# Designing a helical minibinder against a Parachlamydiaceae DUF2442 protein

The target is a DUF2442 domain-containing protein from a Parachlamydiaceae bacterium, possibly just one domain of it. The site is a largely nonpolar surface of helices, strands and loops with charged edges.

Target sequence: MSSFRHRPLAKKVEFNEECMSVEFLDGRKIIVPLVYFPRLFQANERERADYVISGGGVGLHWESLDEDISVENLLLGFMDTDGHFSQSA

Starting binder, 89 residues: DDDDEELFLRMWKNLLKFAEKLIEEYAEENGEDPEEVLEKLERNEGDFKEEFRRIFRRFLRSDSNDDDQVFQRDIFEFILRLLQRIIRN

This is the structural model for those sequences.
């Protein structure tokens, strides 16, 4: 089961040593482990920071890493749409 | 080789820290003792580490964007299995 009521739009991406945090236009945040995206995990701080938010927030793109992340798929595949951990199949 | 093993250990450490954070949050929300639940993870850490090592080896053999989706799915399913085994009692 998935929730499609709100199309999540990314506003800002932040990193620490362990995780990527995506802030949405509505003020919510999702946190994912960097290991989920091995190219981001192996990248340095400069490469991780060199991203573009595309489609008004629907996508994230790292040209130097050839990485594209769908913001909607990130929510559907990893985190609860209500801000809690989700067990989607 | 030594570079692959170092990467594996870095990825494992990252994933383990993320899992510990999720377990602590779940335990607090459900009135369970986070130390007790984390002890379950610690006792099973070797088994989970070897499960992740198999996923990591598959990642090493893959060279395409299609395989990135497989790795992401493997990680998601691994996290779910870990949480279900540790949290479910």
């Amino acid at each position: 089961m998935s929730s499609f009521r709100h199309r999540p739009l990314a506003k800002k991406v932040e990193f620490n040593e362990e995780c990527m945090s995506v802030e949405f236009l509505d003020g919510r945040k999702i946190i994912v482990p960097l290991v989920y995206f091995p190219r981001l995990f192996q990248a340095n701080e400069r490469e991780r920071a060199d991203y573009v938010i595309s489609g008004g927030g629907v996508g994230l793109h790292w040209e130097s890493l050839d990485e594209d992340i769908s913001v909607e798929n990130l929510l559907l595949g990893f985190m609860d749409t209500d801000g809690h951990f989700s067990q989607s199949a | 080789d030594d570079d692959d093993e170092e990467l594996f250990l870095r990825m494992w450490k990252n994933l383990l820290k993320f899992a510990e954070k999720l377990i602590e949050e779940y335990a607090e929300e459900n009135g369970e003792d986070p130390e007790e639940v984390l002890e379950k993870l610690e006792r099973n850490e070797g088994d989970f580490k070897e499960e992740f090592r198999r996923i990591f080896r598959r990642f090493l053999r893959s060279d395409s964007n299609d395989d990135d989706q497989v790795f992401q799915r493997d990680i998601f399913e691994f996290i779910l299995r870990l949480l279900q085994r540790i949290i479910r009692n």

The binder engages mainly through helices 1 and 3. Every verdict on binding comes from a computed assessment of the interface, and the structures too are predicted rather than measured. All substitutions are in the binder, and each variant is compared with the current lead, initially the starting design.

## Helix 1 and the target's Phe41 face

Changing methionine 11 to phenylalanine and lysine 17 to threonine is predicted to impair binding severely. No reliable complex emerges. Met11 lies against target Val35, Pro38 and Phe41, where a rigid ring may not fit, and threonine cannot replace Lys17's salt bridge to target Glu18.

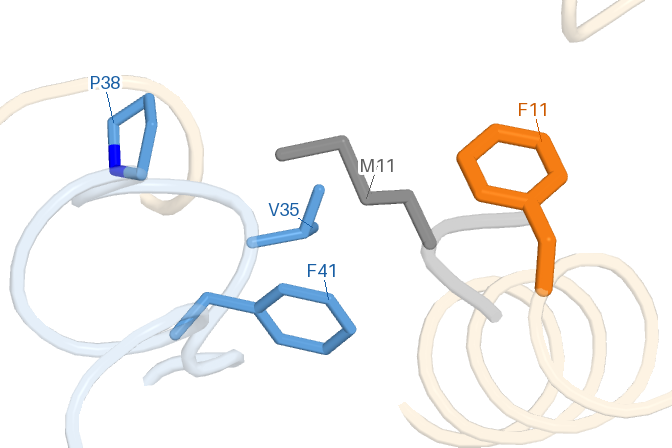
Methionine 11 to phenylalanine, overlaid on the earlier pose by target Val35, Pro38 and Phe41, with the old side chain gray, the new orange and target residues blue. Dashes in these pictures mark polar contacts in a single prediction; a bond that most other predictions lack is treated as absent in the text.

Arginine 10 to tyrosine with phenylalanine 18 to arginine is expected to hurt badly. The binder's placement becomes uncertain. Arg10 rests on target Phe41, while Phe18 covers target Val32, Pro33 and Phe78, a greasy patch that probably suits a charge poorly.

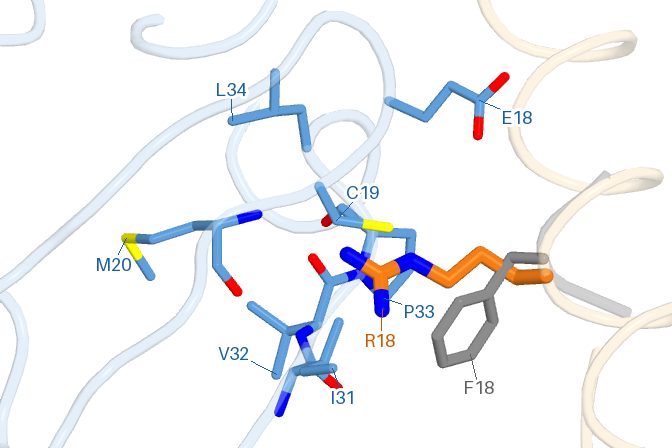
Phenylalanine 18 to arginine, overlaid on the earlier pose near target Ile31, Val32 and Pro33.

## Around the target's Phe85 and Tyr36

Glutamate 25 to lysine plus isoleucine 79 to leucine is predicted to improve binding greatly. Neither original residue has a stable contact, but Lys25 on helix 1 reaches target Gly83, and Leu79 on helix 3 meets target Phe85. Binder Phe18 and Leu22 also gain target Met79, and binder Lys21 pairs with target Glu18. Broader coverage plausibly explains the gain, and both substitutions enter the current lead.

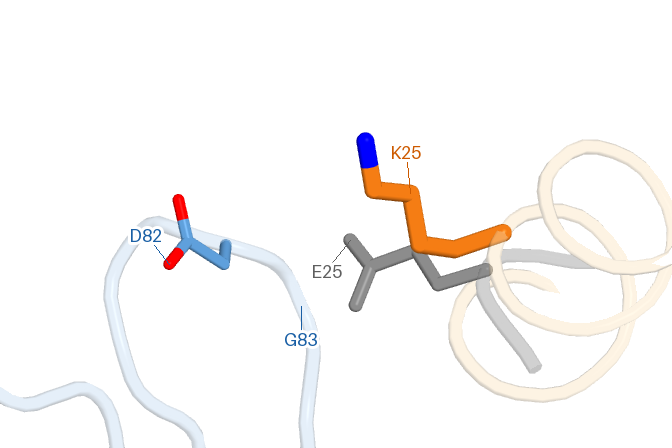
Glutamate 25 to lysine beside target Asp82 and Gly83.

The next variant, leucine 15 to phenylalanine and leucine 22 to tyrosine, is predicted to be very damaging. It has no dependable binding arrangement. Leu15 touches target Val35, and Leu22 touches target Met79 and Phe85, so aromatic rings may crowd either spot.

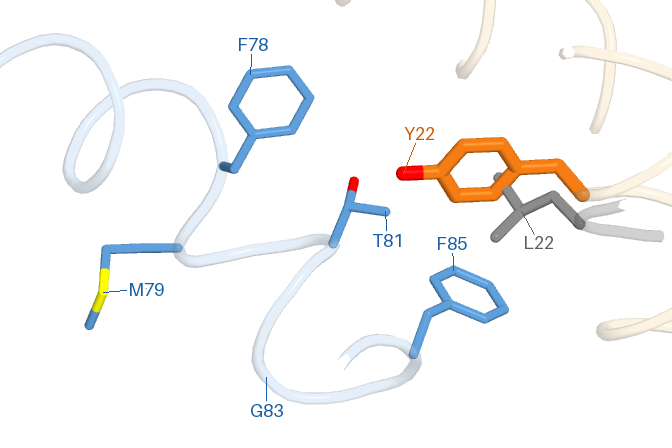
Leucine 22 to tyrosine near target Met79 and Phe85.

With lysine 25 to serine and asparagine 65 to aspartate, predicted binding is heavily impaired. The binder shifts, and neither new residue holds a contact. Position 25 loses target Gly83, perhaps because serine is too short, and position 65 loses its hydrogen bond to target Arg39 without forming a salt bridge.

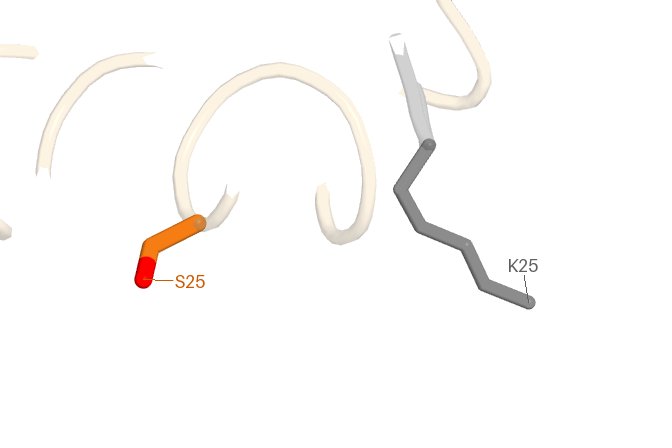
Lysine 25 to serine, with the old binder overlaid on the new pose and no target residue close enough to draw.

On helix 3, glutamine 72 to isoleucine and phenylalanine 76 to tryptophan are expected to hurt considerably. The complex cannot be modelled convincingly. Gln72 touches target Tyr36 and Phe37 and hydrogen-bonds to the target's Asn73 backbone, which isoleucine's side chain cannot do. Phe76 already meets target Gly77 and Phe85, so tryptophan may be too large.

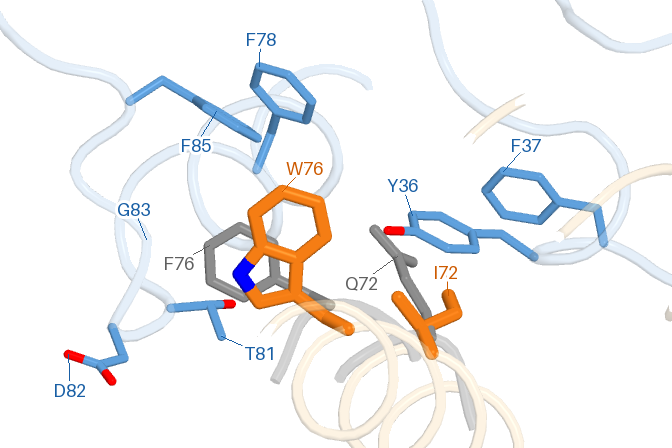
Glutamine 72 to isoleucine and phenylalanine 76 to tryptophan near target Tyr36, Phe37 and Phe85.

Combining lysine 21 to glutamine with leucine 79 to methionine is predicted to impair binding sharply. Neutral Gln21 gives up the salt bridge to target Glu18, and the new methionine touches target Tyr36 instead of Phe85. Binder Phe18 and Phe76 also lose that ring, suggesting that covering it matters.

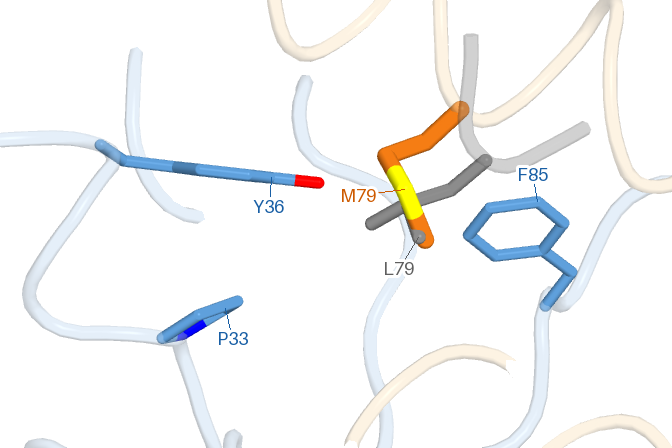
Leucine 79 to methionine among target Pro33, Tyr36 and Phe85.

Phenylalanine 18 to tryptophan alongside leucine 22 to phenylalanine is expected to do major harm. Trp18 hydrogen-bonds to the target's Ile31 backbone and Phe22 reaches target Gly83, but both positions abandon target Met79 and Phe85. The new contacts apparently cannot repay that loss.

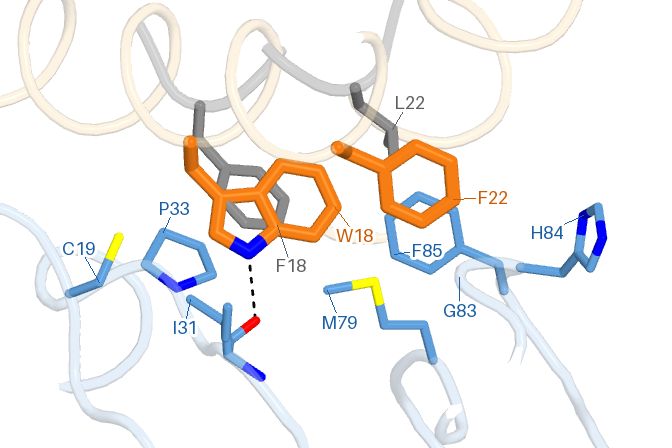
Phenylalanine 18 to tryptophan and leucine 22 to phenylalanine near target Ile31, Pro33, Met79 and Phe85.

## The rim by the target's Arg39 and Phe41

Arginine 10 to phenylalanine, paired with lysine 25 to serine, is predicted to be highly damaging. No trustworthy pose results. Arg10's contact with target Phe41 and Lys25's with target Gly83 are both at stake. Each position has now been changed in two unfavorable pairs, so neither can be blamed alone.

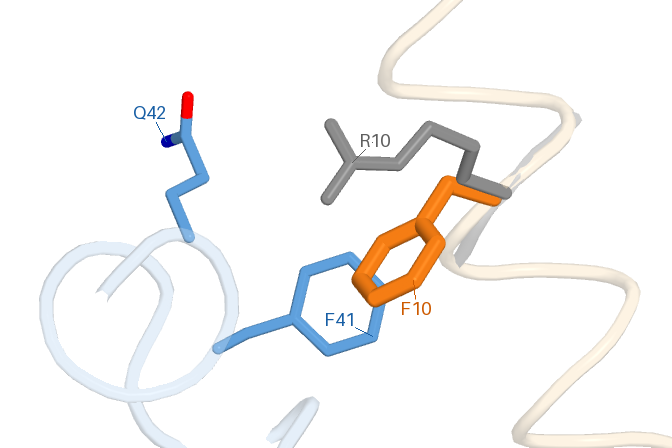
Arginine 10 to phenylalanine, overlaid on the earlier pose beside target Phe41 and Gln42.

Aspartate 68 to glycine and leucine 83 to isoleucine are predicted to be tolerated, with little net change. Glycine removes a negative charge near target Glu67, but Ile83 only grazes target Phe85, where leucine makes fuller contact. The effects may cancel. Binder Asn65 also loses its bond to target Arg39, which therefore looks dispensable. The current lead stays.

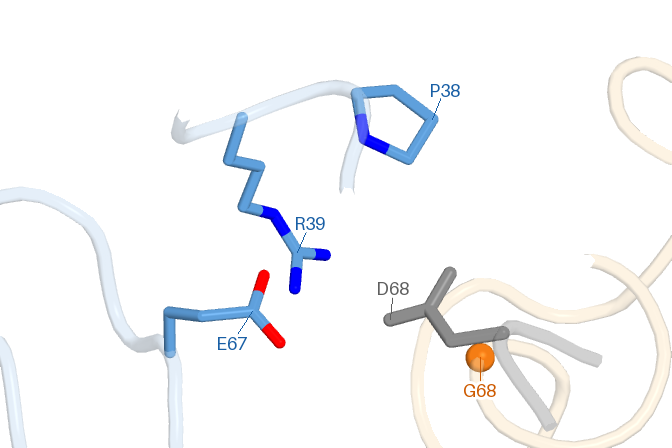
Aspartate 68 to glycine near target Pro38, Arg39 and Glu67.

Asparagine 14 to serine with phenylalanine 59 to tyrosine is expected to help. On helix 1, Ser14 keeps target Phe41 but drops asparagine's contacts with target Glu17, Glu18 and Val35. On helix 2, Tyr59 retains target Pro38. Binder Phe71 gains target Tyr36, though the contacts do not clearly explain the benefit. Both substitutions are carried forward.

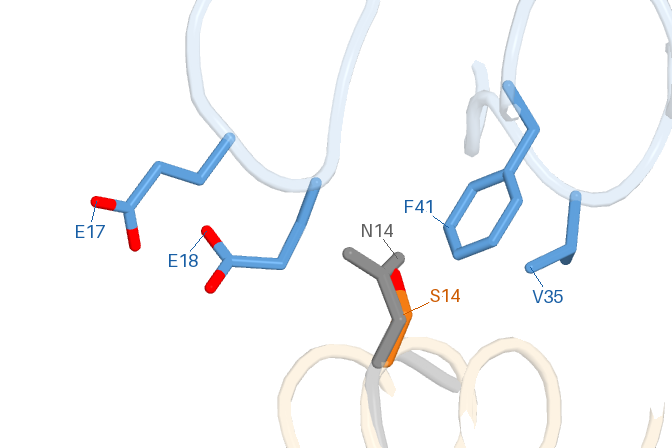
Asparagine 14 to serine near target Glu17, Glu18, Val35 and Phe41.

## The target's Pro33 patch and Tyr36 groove

Phenylalanine 18 to leucine and glutamine 72 to asparagine are predicted to impair binding drastically. The model finds no credible placement. Both side chains shrink: leucine may underfill the space between target Cys19, Pro33, Met79 and Phe85, while asparagine may fall short of target Tyr36 and Asn73.

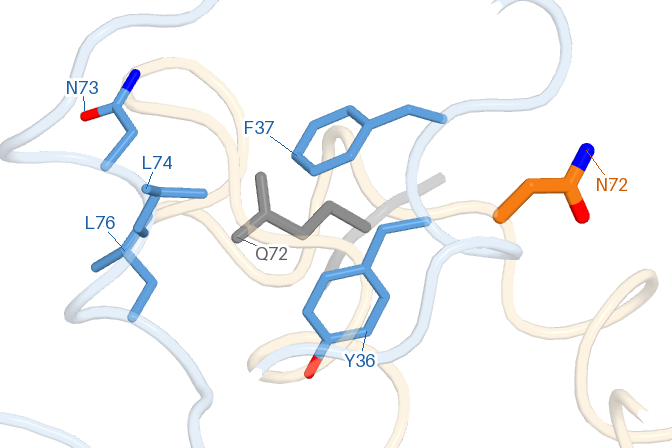
Glutamine 72 to asparagine, overlaid on the earlier pose near target Tyr36, Phe37 and Asn73.

For phenylalanine 18 to tyrosine plus phenylalanine 76 to histidine, the prediction is a large loss of binding. Tyr18 keeps only target Pro33, and His76 just brushes target Tyr36 and Gly77. Both lose target Phe85, perhaps because polar rings suit this nonpolar surface poorly.

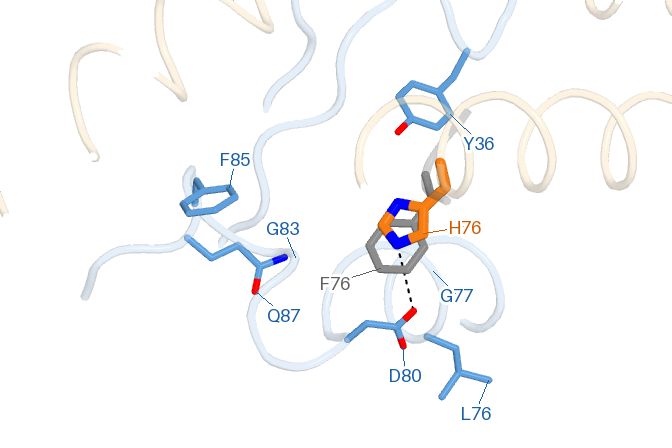
Phenylalanine 76 to histidine near target Tyr36, Gly77 and Phe85.

Glutamine 72 to methionine together with phenylalanine 76 to alanine is predicted to be advantageous. Met72 trades a backbone hydrogen bond for contact across target Tyr36, Phe37, Asn73 and Leu76. Ala76 gives up the ring's contacts and sits against target Tyr36, while binder Leu80 gains target Gln87 and binder Leu83 touches target Phe85. A flexible chain beside a small residue may let helix 3 settle better. This becomes the current lead.

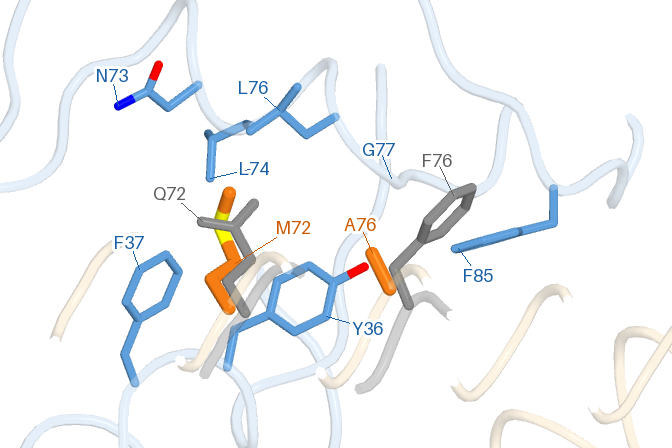
Glutamine 72 to methionine and phenylalanine 76 to alanine by target Tyr36, Phe37, Asn73 and Leu76.

## The nonpolar center

Methionine 11 to glutamine with phenylalanine 71 to histidine is expected to hurt severely. The bound arrangement is left unresolved. Met11 and Phe71 flank target Pro38, with Phe71 also on target Tyr36, and burying polar groups there is probably costly.

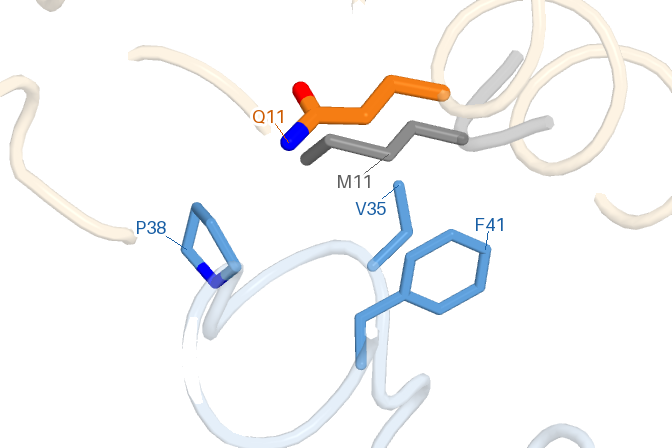
Methionine 11 to glutamine beside target Val35, Pro38 and Phe41.

Phenylalanine 18 to methionine and leucine 80 to valine are predicted to impair binding. Val80 preserves leucine's contacts with target Phe85 and Gln87. Met18 keeps target Cys19, Pro33 and Met79 but misses Phe85, suggesting that it only partly replaces the ring.

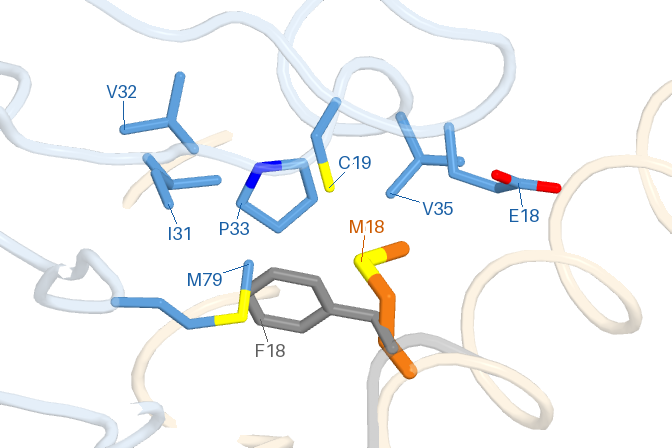
Phenylalanine 18 to methionine near target Cys19, Pro33 and Met79.

A variant carrying methionine 11 to tyrosine and leucine 22 to proline is predicted to be profoundly damaging. It yields no believable complex. Tyrosine may crowd target Val35, Pro38 and Phe41, while proline likely distorts helix 1 where leucine meets target Met79 and Phe85.

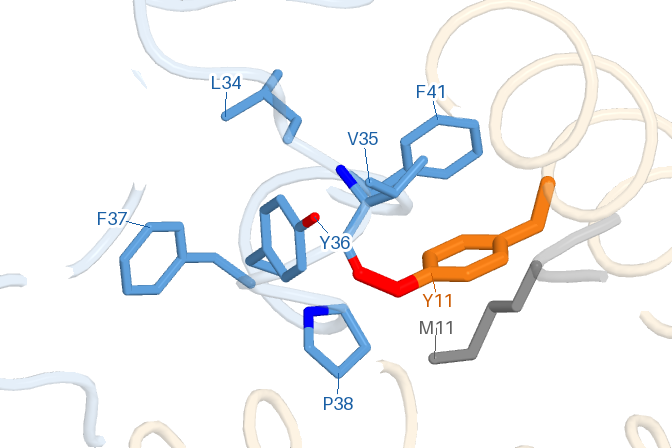
Methionine 11 to tyrosine near target Val35, Pro38 and Phe41.

Methionine 72 to phenylalanine plus leucine 79 to alanine is expected to hurt a great deal. Phe72 touches the same target residues as methionine, but Ala79 loses target Phe85 and only skims target Tyr36. That lost contact is the more visible suspect, although the pairing prevents certainty.

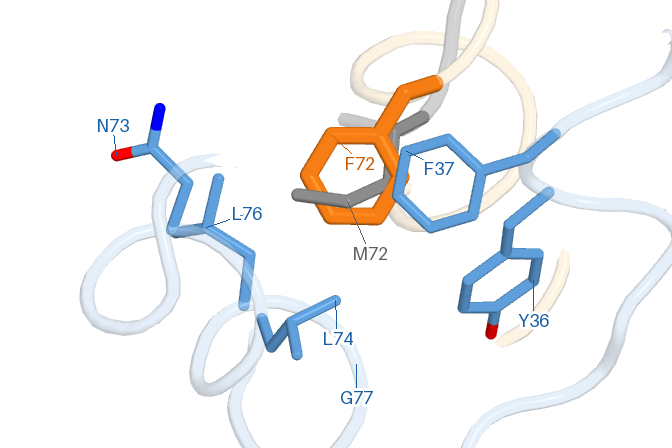
Methionine 72 to phenylalanine among target Tyr36, Phe37, Asn73 and Leu76.

Methionine 11 to isoleucine with leucine 80 to asparagine leaves predicted binding essentially unchanged. Ile11 retains target Val35, Pro38 and Phe41, consistent with a preference for nonpolar, nonaromatic side chains. Asn80 keeps target Gln87 but loses Phe85. Neither substitution is carried forward.

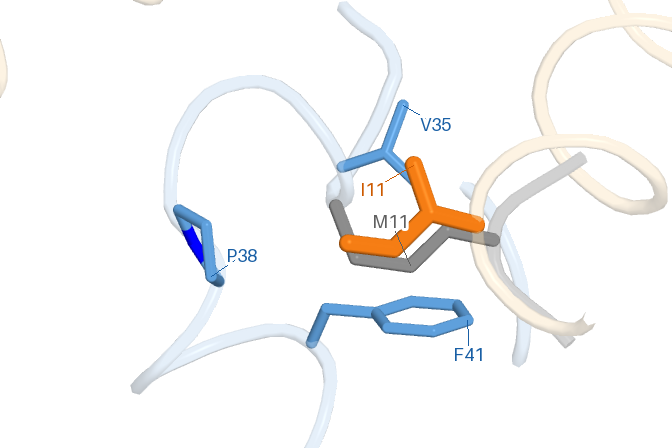
Methionine 11 to isoleucine beside target Val35, Pro38 and Phe41.

## The whole interface

The best design carries Ser14, Lys25, Tyr59, Met72, Ala76 and Leu79. It has a confidently modelled interface and is predicted to bind far better than the start.

Final sequence: DDDDEELFLRMWKSLLKFAEKLIEKYAEENGEDPEEVLEKLERNEGDFKEEFRRIFRRYLRSDSNDDDQVFMRDIAEFLLRLLQRIIRN

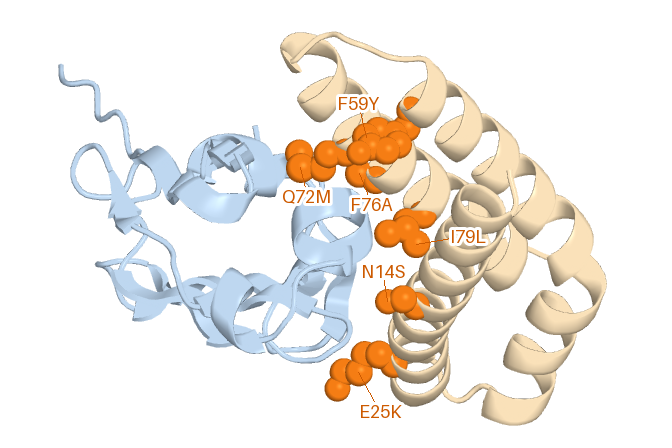
The final complex, with the target pale blue, the binder pale orange and side chains that differ from the start as orange spheres.

Because the substitutions come in pairs, individual preferences remain inferences. On helix 1, the predictions favor methionine or isoleucine at binder position 11 against target Val35, Pro38 and Phe41, phenylalanine at 18 across target Pro33, Met79 and Phe85, and leucines at 15 and 22. On helix 3, they favor Phe71 and Met72 with a small Ala76 around target Tyr36, and Leu79 against target Phe85.

At the edges, the favored binder keeps Arg10, Lys17, Lys21 and Lys25 and pairs Ser14 with Tyr59, while positions 68, 80 and 83 appear more forgiving. The predictions argue against polar groups in the nonpolar center, aromatic rings at binder positions 11, 15 or 22, proline within helix 1, and changes that pull binder positions 18, 22 or 79 away from the target's Phe85.